Recognition of a Blastocatellia nucleotidyltransferase by a helical minibinder

The site on this Blastocatellia nucleotidyltransferase posed a mixed chemical problem. Nonpolar side chains lay beside charged residues and exposed backbone, so a partner had to cover greasy surface while compensating polar groups for the water they lost. The starting binder had 68 residues in three helices. Every structure and binding outcome described here was computed, not measured.

Target sequence: MEKTLRVLNRMVKDGVIERYAIGGAVAAIFYVEPINTNDLDIFFHVQDPSAGLDILAPLYEYLGYLGYKGQGEAIDIEGWPVQFLPVFNPLLEEAVEQAKEVRFQRTKTNVMQAEHLVAIMLRQA

Starting binder: SLEELIKELKERSSASDEELKEFVDAVEEYEEIQEPMVEDDEDLDDKTMREMMAAASIMAAFILRNFQ

The predicted pose of the binder on its target:
């Protein structure tokens, strides 16, 4: 997973995304998919969500340049299937913005706080 | 606050006490895994990340089972 997170952090450094957070099973609430998937659900936003119709296209182009393949679903990045999910409401924006920075091995990542997970789940109910 | 959200969830749910406890325990585990240890130099690893994801999955399963 560390190499997977380094790719995500490189995407931030290179400006492909502004910020991301690991959303821990939140995608299951929004989609009809099994609980306990091994997918790493990455909620993200970009600095300039231009008038473009496809926010995901720049991400896939960047990842394709690095040799990672996938379309509209999970992309295998360094042995982990990663699903990229653009934030689409103010609660998700807050969850990503206020995500907790944690240290994973020799790198850092952002993980949604429990309060946001619970709030998102309650909102969908 | 998290405590207020859990209270609201308990009020809106017809789940058993056992199901509610399972959910609360998962929330606590999720928080404990994320909490930085001031004097602990151990970083998260694949095992602890999977445990965090499993805790979140238990939370989601509870919601799907009891709310829709």
């Amino acid at each position: 997973m560390e190499k997977t997170l380094r790719v995500l952090n490189r995407m931030v450094k290179d400006g492909v995304i502004e910020r991301y957070a690991i959303g821990g099973a939140v995608a299951a609430i929004f989609y009809v998919e099994p609980i306990n998937t091994n997918d790493l659900d990455i909620f993200f936003h970009v600095q300039d969500p231009s008038a473009g119709l496809d926010i995901l296209a720049p991400l896939y182009e960047y990842l394709g340049y690095l040799g990672y393949k996938g379309q509209g679903e999970a992309i295998d990045i360094e042995g982990w299937p990663v699903q990229f999910l653009p934030v689409f409401n103010p609660l998700l924006e807050e969850a990503v913005e206020q995500a907790k920075e944690v240290r994973f091995q020799r790198t850092k990542t952002n993980v949604m706080q429990a309060e946001h997970l619970v709030a998102i789940m309650l909102r969908q109910a | 606050s998290l405590e207020e959200l859990i209270k609201e969830l308990k009020e809106r749910s017809s789940a058993s006490d056992e199901e509610l406890k399972e959910f609360v325990d998962a929330v606590e585990e999720y928080e404990e895994i994320q909490e930085p240890m001031v004097e602990d130099d151990e970083d998260l690893d694949d095992k602890t990340m999977r445990e965090m994801m499993a805790a979140a999955s238990i939370m989601a399963a509870f919601i799907l089972r009891n709310f829709q």

The first variant combined p.Leu44Ile and p.Ile63Gln. The binder's loop residue Leu44 lay against target Val102, Arg103 and Phe104, making backbone hydrogen bonds with Arg103 and Gln105, while Ile63 in helix 3 covered target Ile29 and Met121. The variant was predicted to engage the target far less strongly than the starting design. It had no reliable bound arrangement; altered branching in the loop or a polar amide on nonpolar surface could have been responsible.

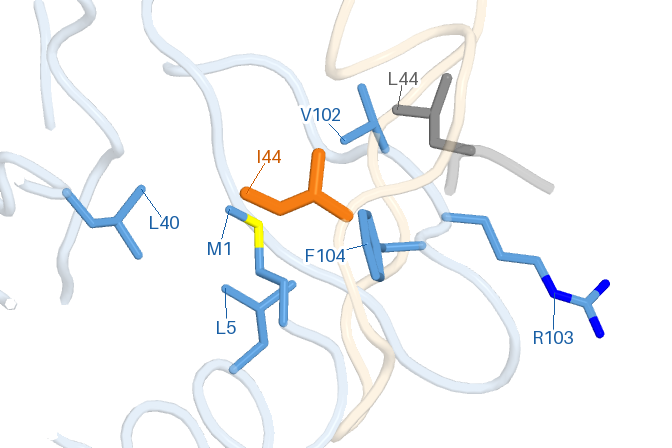
The p.Leu44Ile replacement overlaid on the earlier pose, old side chain gray and new orange, with target residues including Val102, Arg103 and Phe104 in blue. The close-ups each come from a single predicted structure, whose polar contacts are dashed; some don't hold up in repeat predictions, and the text doesn't count them.

Next came p.Glu8Arg, p.Phe23Lys and p.Arg50Tyr, one in each helix. Glu8 had no steady partner, Phe23 touched target Val118, and Arg50 rested on target Trp80. The modelled complex appeared far less stable than that of the best design so far. Its geometry was uncertain, but exchanging an aromatic ring for a charge beside Val118 was one plausible cause.

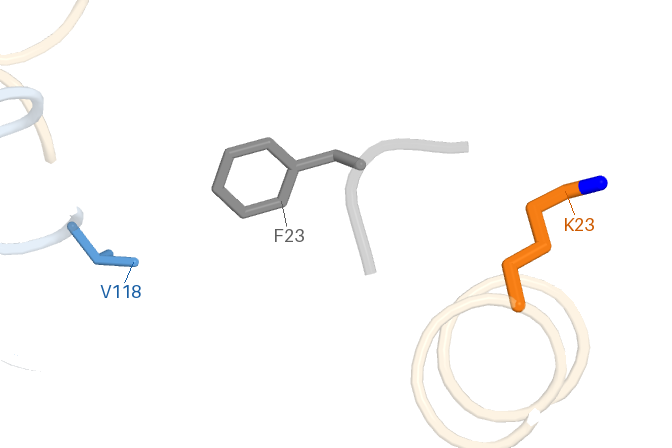
The p.Phe23Lys replacement, overlaid near target Val118.

Another variant carried p.Leu2Gln, p.Val27Glu and p.Leu64Phe. Leu2 in helix 1 covered target Ala114 and Val118, which Val27 in helix 2 grazed, and Leu64 in helix 3 met target Ile29 and Ile35. Of the two designs, the better predicted binder was by far the original. No dependable placement emerged, perhaps because of the added polarity or the bulkier ring.

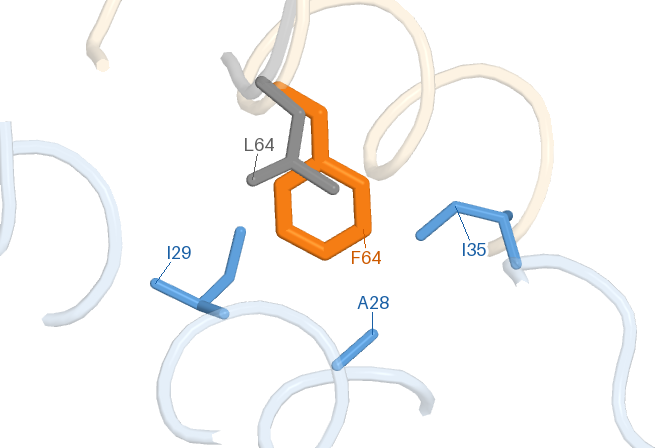
The p.Leu64Phe replacement, overlaid near target Ala28, Ile29 and Ile35.

The replacements p.Leu5Gln, p.Tyr30Val and p.Arg50Lys followed. Leu5 in helix 1 nestled among target Glu115, Val118, Ala119 and Leu122. Tyr30 in helix 2 touched target Met112, Ala114 and Leu117 and hydrogen-bonded to the Met112 backbone, while Arg50 met Trp80. Together the changes sharply reduced predicted affinity. New contacts could not be assigned, but glutamine probably suited the leucine's niche poorly, and valine lacked tyrosine's reach and hydroxyl.

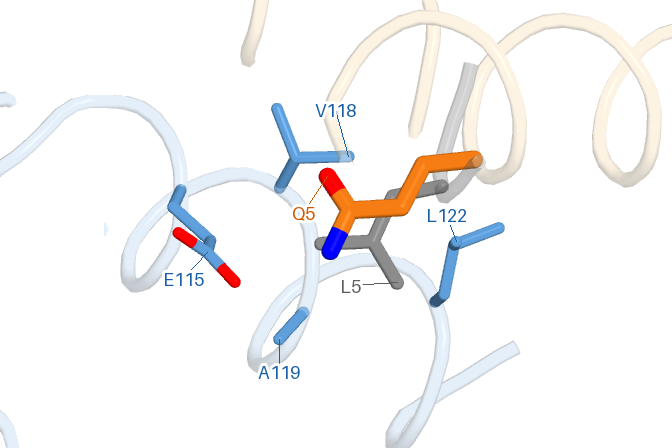
The p.Leu5Gln replacement, overlaid near target Glu115, Val118, Ala119 and Leu122.

The single replacement p.Ala60Glu altered a helix 3 residue touching target Ile29. For predicted binding it was roughly neutral, and the starting design stayed. Glu60 reached target Ala25, Val26, Ala28, Ile29 and Ile35, hydrogen-bonding to the backbone of Ala28 and Ile29. The cost of dehydrating a carboxylate may have cancelled these gains.

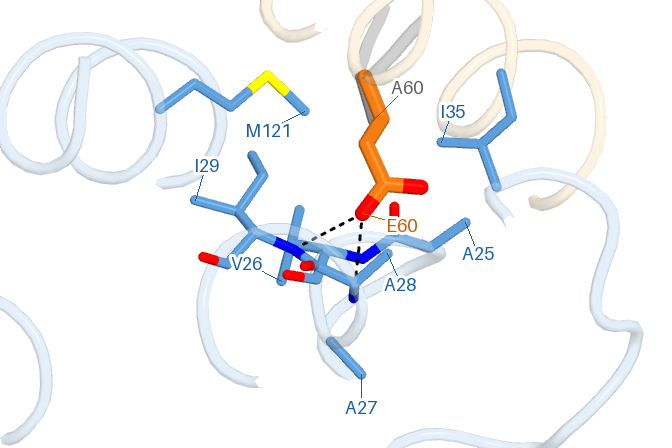
The p.Ala60Glu replacement near target Ala25, Val26, Ala28, Ile29 and Ile35.

With p.Asp45Met, the change fell on a loop residue that skimmed target Phe104 and Gln105. Once it was in the sequence, computed affinity was about unchanged, and it was not kept. Methionine lay against target Met1, Glu2 and Phe104, but binder Asp43 lost its salt bridge to target Arg103, possibly an even trade.

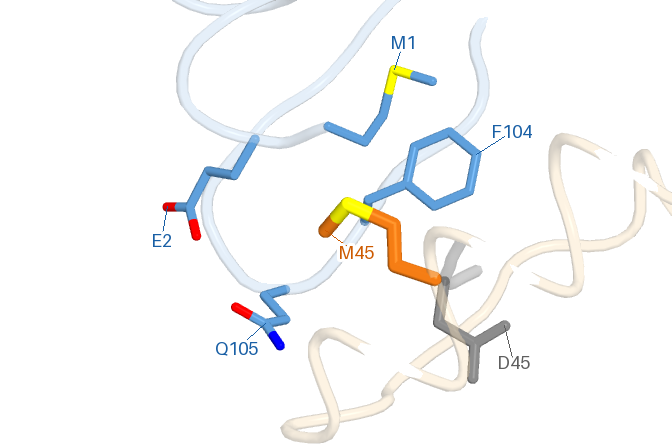
The p.Asp45Met replacement near target Met1, Glu2, Phe104 and Gln105.

In the same loop, p.Asp41Gly removed a side chain with no lasting target contact. This variant was predicted to engage the target more strongly and became the best design so far. Gly41 made no steady contact either, but binder Val38 now met target Lys100, Arg50 hydrogen-bonded to target Asn38, and Met53 reached target Leu40, while some other packing lapsed. Glycine's flexibility, or the removal of charge from an acidic loop, may have let the helices settle differently.

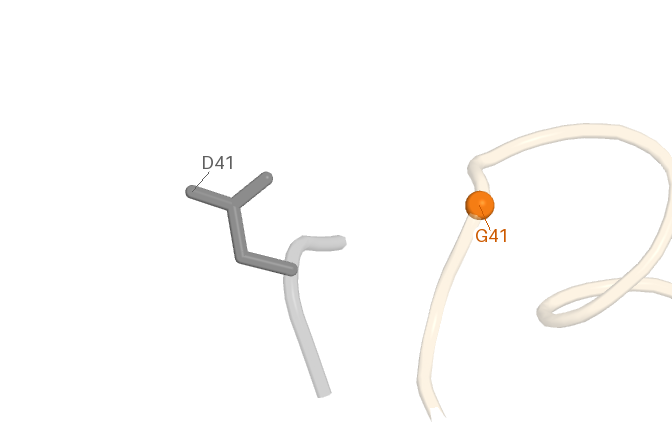
The p.Asp41Gly replacement, with no target residue near enough to draw.

On that background came p.Leu44Asn and p.Ala56Asp. Leu44 still touched target Phe104 and paired with the neighbouring backbone, and Ala56 in helix 3 sat against target Gly24. Carrying both, the modelled complex appeared much less stable. No trustworthy geometry resulted; lost nonpolar packing in the loop or a carboxylate pressed against Gly24 could have explained it.

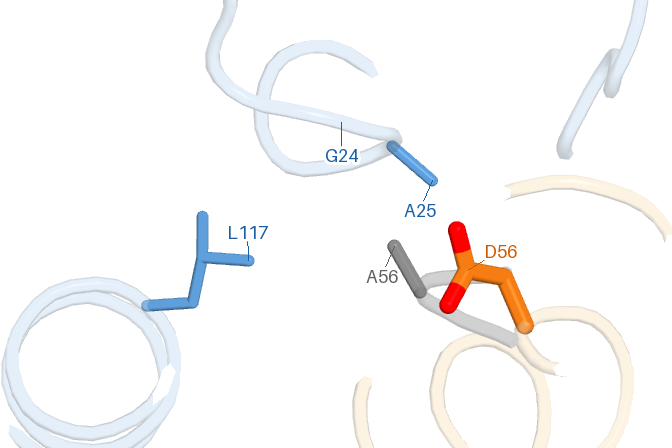
The p.Ala56Asp replacement, overlaid near target Gly24, Ala25 and Leu117.

The pair p.Leu9Ala and p.Phe67Val shortened Leu9 in helix 1 and Phe67 in the tail. Both had touched target Leu122, and Phe67 also met target Ala125. Against the best design so far, the better predicted binder was the variant, and both replacements were retained. Ala9 still touched Leu122, whereas Val67 only brushed its partners. Binder Glu8 and Arg12 now leaned on Leu122, with Arg12 hydrogen-bonding to its backbone. Less bulk may have allowed a closer approach, although neither replacement was tested alone.

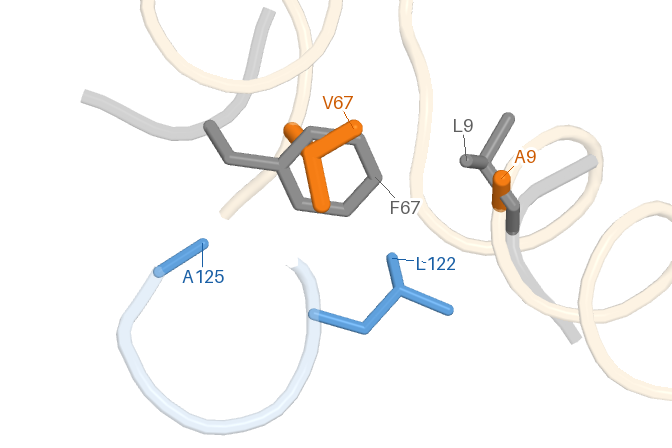
The p.Phe67Val and p.Leu9Ala replacements near target Leu122 and Ala125.

A further variant joined p.Glu8Pro, p.Tyr30Lys and p.Gln68Ile. Glu8 touched target Leu122, Tyr30 held the target's Met112 backbone beside Ala114 and Leu117, and terminal Gln68 grazed target Ala125. The combination greatly reduced expected affinity. The binder could not be placed reliably, possibly because proline disturbed helix 1 or lysine could not stand in for the phenolic ring.

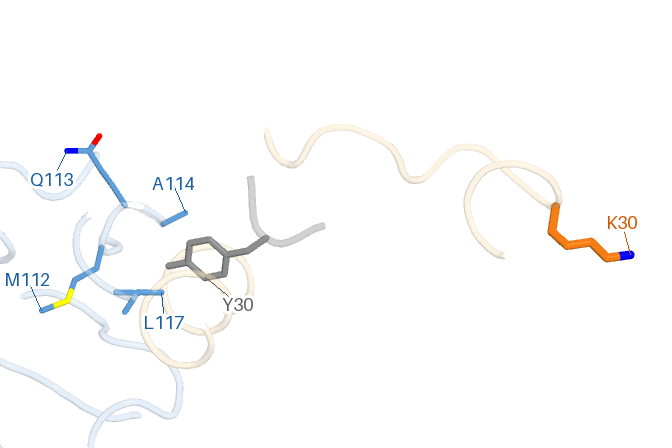
The p.Tyr30Lys replacement, overlaid near target Met112, Gln113, Ala114 and Leu117.

The replacement p.Asp43Glu lengthened the loop residue salt-bridged to target Arg103. For modelled binding it was essentially neutral, and aspartate stayed. Glutamate kept the bridge and added contact with target Gln105, suggesting that either length could deliver the charge.

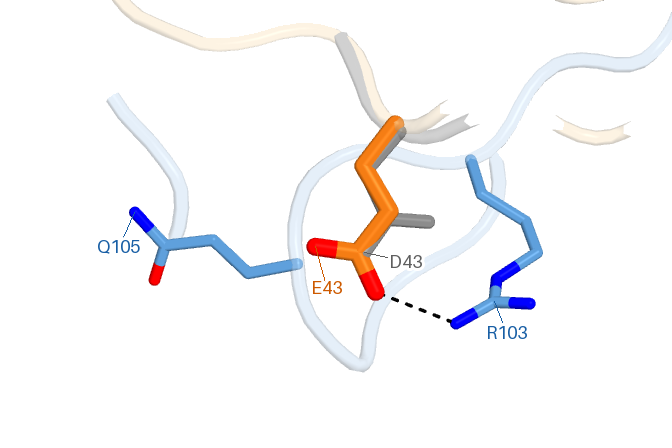
The p.Asp43Glu replacement near target Arg103 and Gln105.

Then came p.Glu8Lys with p.Arg50Gln. Glu8 had rested on target Leu122, while Arg50 touched target Trp80 and hydrogen-bonded to target Asn38. With both in place, predicted affinity was about the same, and neither was adopted. Lys8 scarcely reached Leu122, and Gln50 kept the Trp80 contact without the hydrogen bond. Neither original charge therefore seemed essential, which cast more suspicion on the replacements that had earlier accompanied changes here.

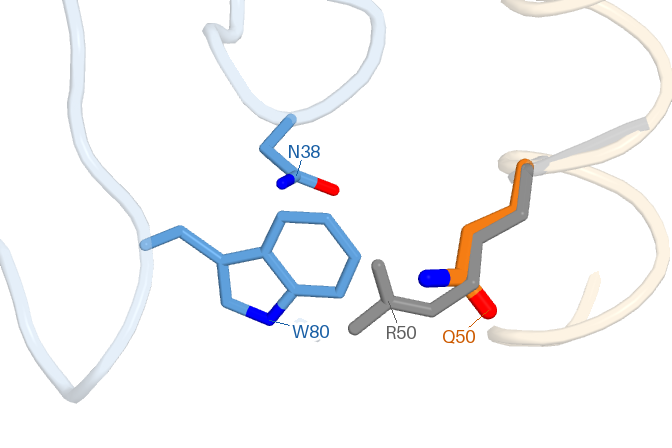
The p.Arg50Gln replacement near target Asn38 and Trp80.

In helix 3, p.Ser57Ala removed a hydroxyl from a residue lightly touching target Ala25 and Thr37. The variant was predicted to engage the target about as strongly as the best design so far and was set aside. Alanine brushed the same residues and target Ile35, so the hydroxyl probably contributed little.

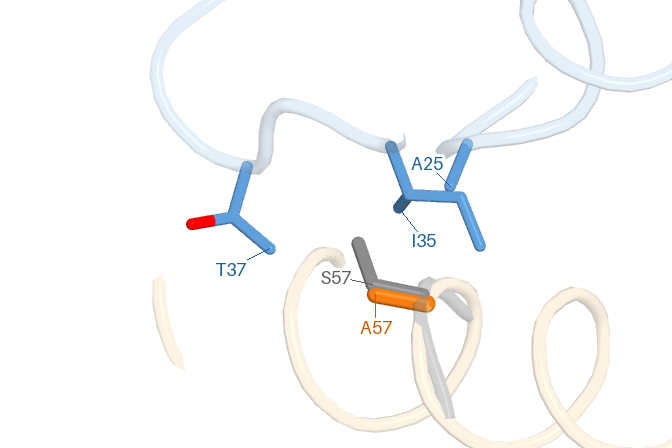
The p.Ser57Ala replacement near target Ala25, Ile35 and Thr37.

Another variant combined p.Gln34His, p.Asp45Thr and p.Ala56Ser. Gln34 in helix 2 hydrogen-bonded to the target's Met112 backbone, Asp45 skimmed target Phe104, and Ala56 sat on target Gly24. The modelled complex appeared more stable, and all three were carried forward. His34 lay against target Lys100, Val111 and Gln113 and hydrogen-bonded to the Val111 backbone. Ser56 bonded to the backbone of target Ala25, while Thr45 remained peripheral. Binder Met49 exchanged target Phe104 for Leu40 and Trp80. The ring's packing and a hydroxyl small enough for a tight space may both have helped, but their effects could not be separated.

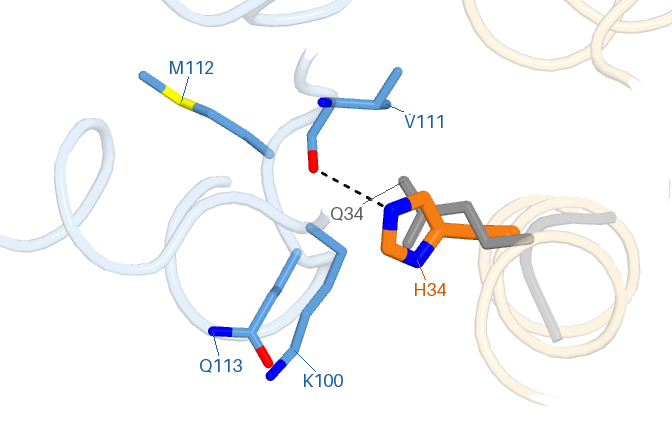
The p.Gln34His replacement near target Lys100, Val111, Met112 and Gln113.

On this new background, p.Asp43Glu again altered the salt-bridge partner of target Arg103. It was about neutral with respect to computed affinity and was not retained. Glu43 preserved the bridge and lay along Arg103, but binder Gly41 lost a backbone hydrogen bond to that arginine, perhaps offsetting the extra contact.

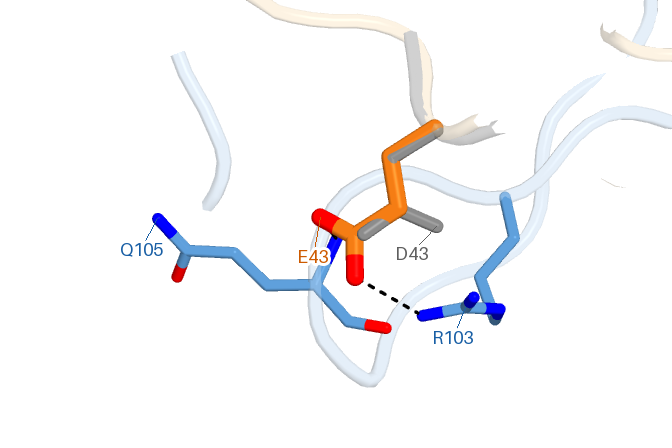
The p.Asp43Glu replacement beside target Arg103 and Gln105.

In helix 2, p.Glu31Asp shortened a residue resting on target Ala114. For predicted binding it made little difference, and glutamate stayed. Asp31 sat near the like charge of target Glu115, and binder Val27 took over from Phe23 against target Val118. These contacts did not clearly explain the tolerance.

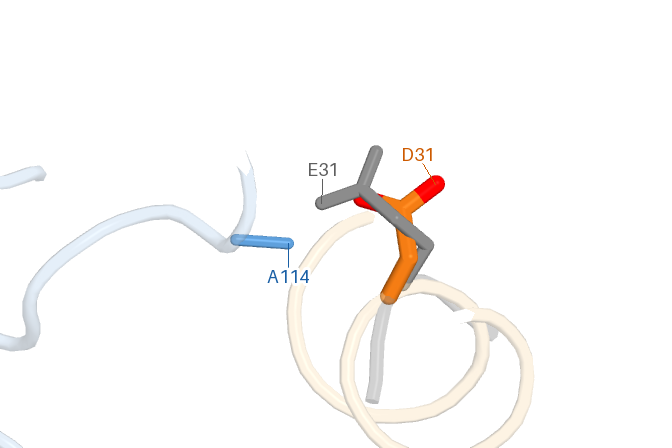
The p.Glu31Asp replacement near target Ala114.

The best design overall carried p.Leu9Ala, p.Gln34His, p.Asp41Gly, p.Asp45Thr, p.Ala56Ser and p.Phe67Val. It was predicted to bind far better than the starting design, with a confidently modelled interface.

Final binder: SLEELIKEAKERSSASDEELKEFVDAVEEYEEIHEPMVEDGEDLTDKTMREMMAASSIMAAFILRNVQ

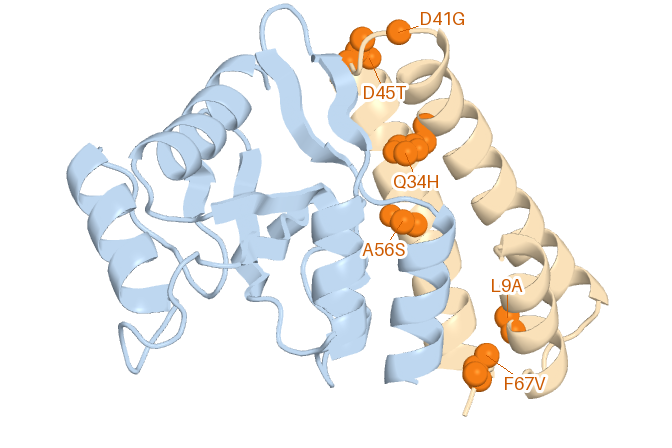
The whole final complex, target pale blue and binder pale orange, with side chains that differ from the start as orange spheres.

The predictions favored nonpolar cover for the target's helices: binder Leu2, Leu5, Phe23 and Tyr30 along the stretch from Ala114 to Leu122, and binder Ile63 and Leu64 around Ile29. Binder Met49 and Met53 covered target Leu40 and Trp80. At the target's Val102 to Phe104 strand, the favored loop offered Leu44, an acid of either length at 43 and glycine at 41. Smaller nonpolar residues at binder positions 9 and 67 were favored as a pair, as was the combination in which His34 and Ser56 hydrogen-bonded to target backbone.

The changes to avoid were chiefly charges or amides in place of the large nonpolar contact residues, and possibly aspartate at 56 or proline in helix 1, though each was tested only alongside other replacements. Polar groups appeared to suit this surface where they found a backbone partner or an opposite charge, and added contact alone did not ensure better predicted binding.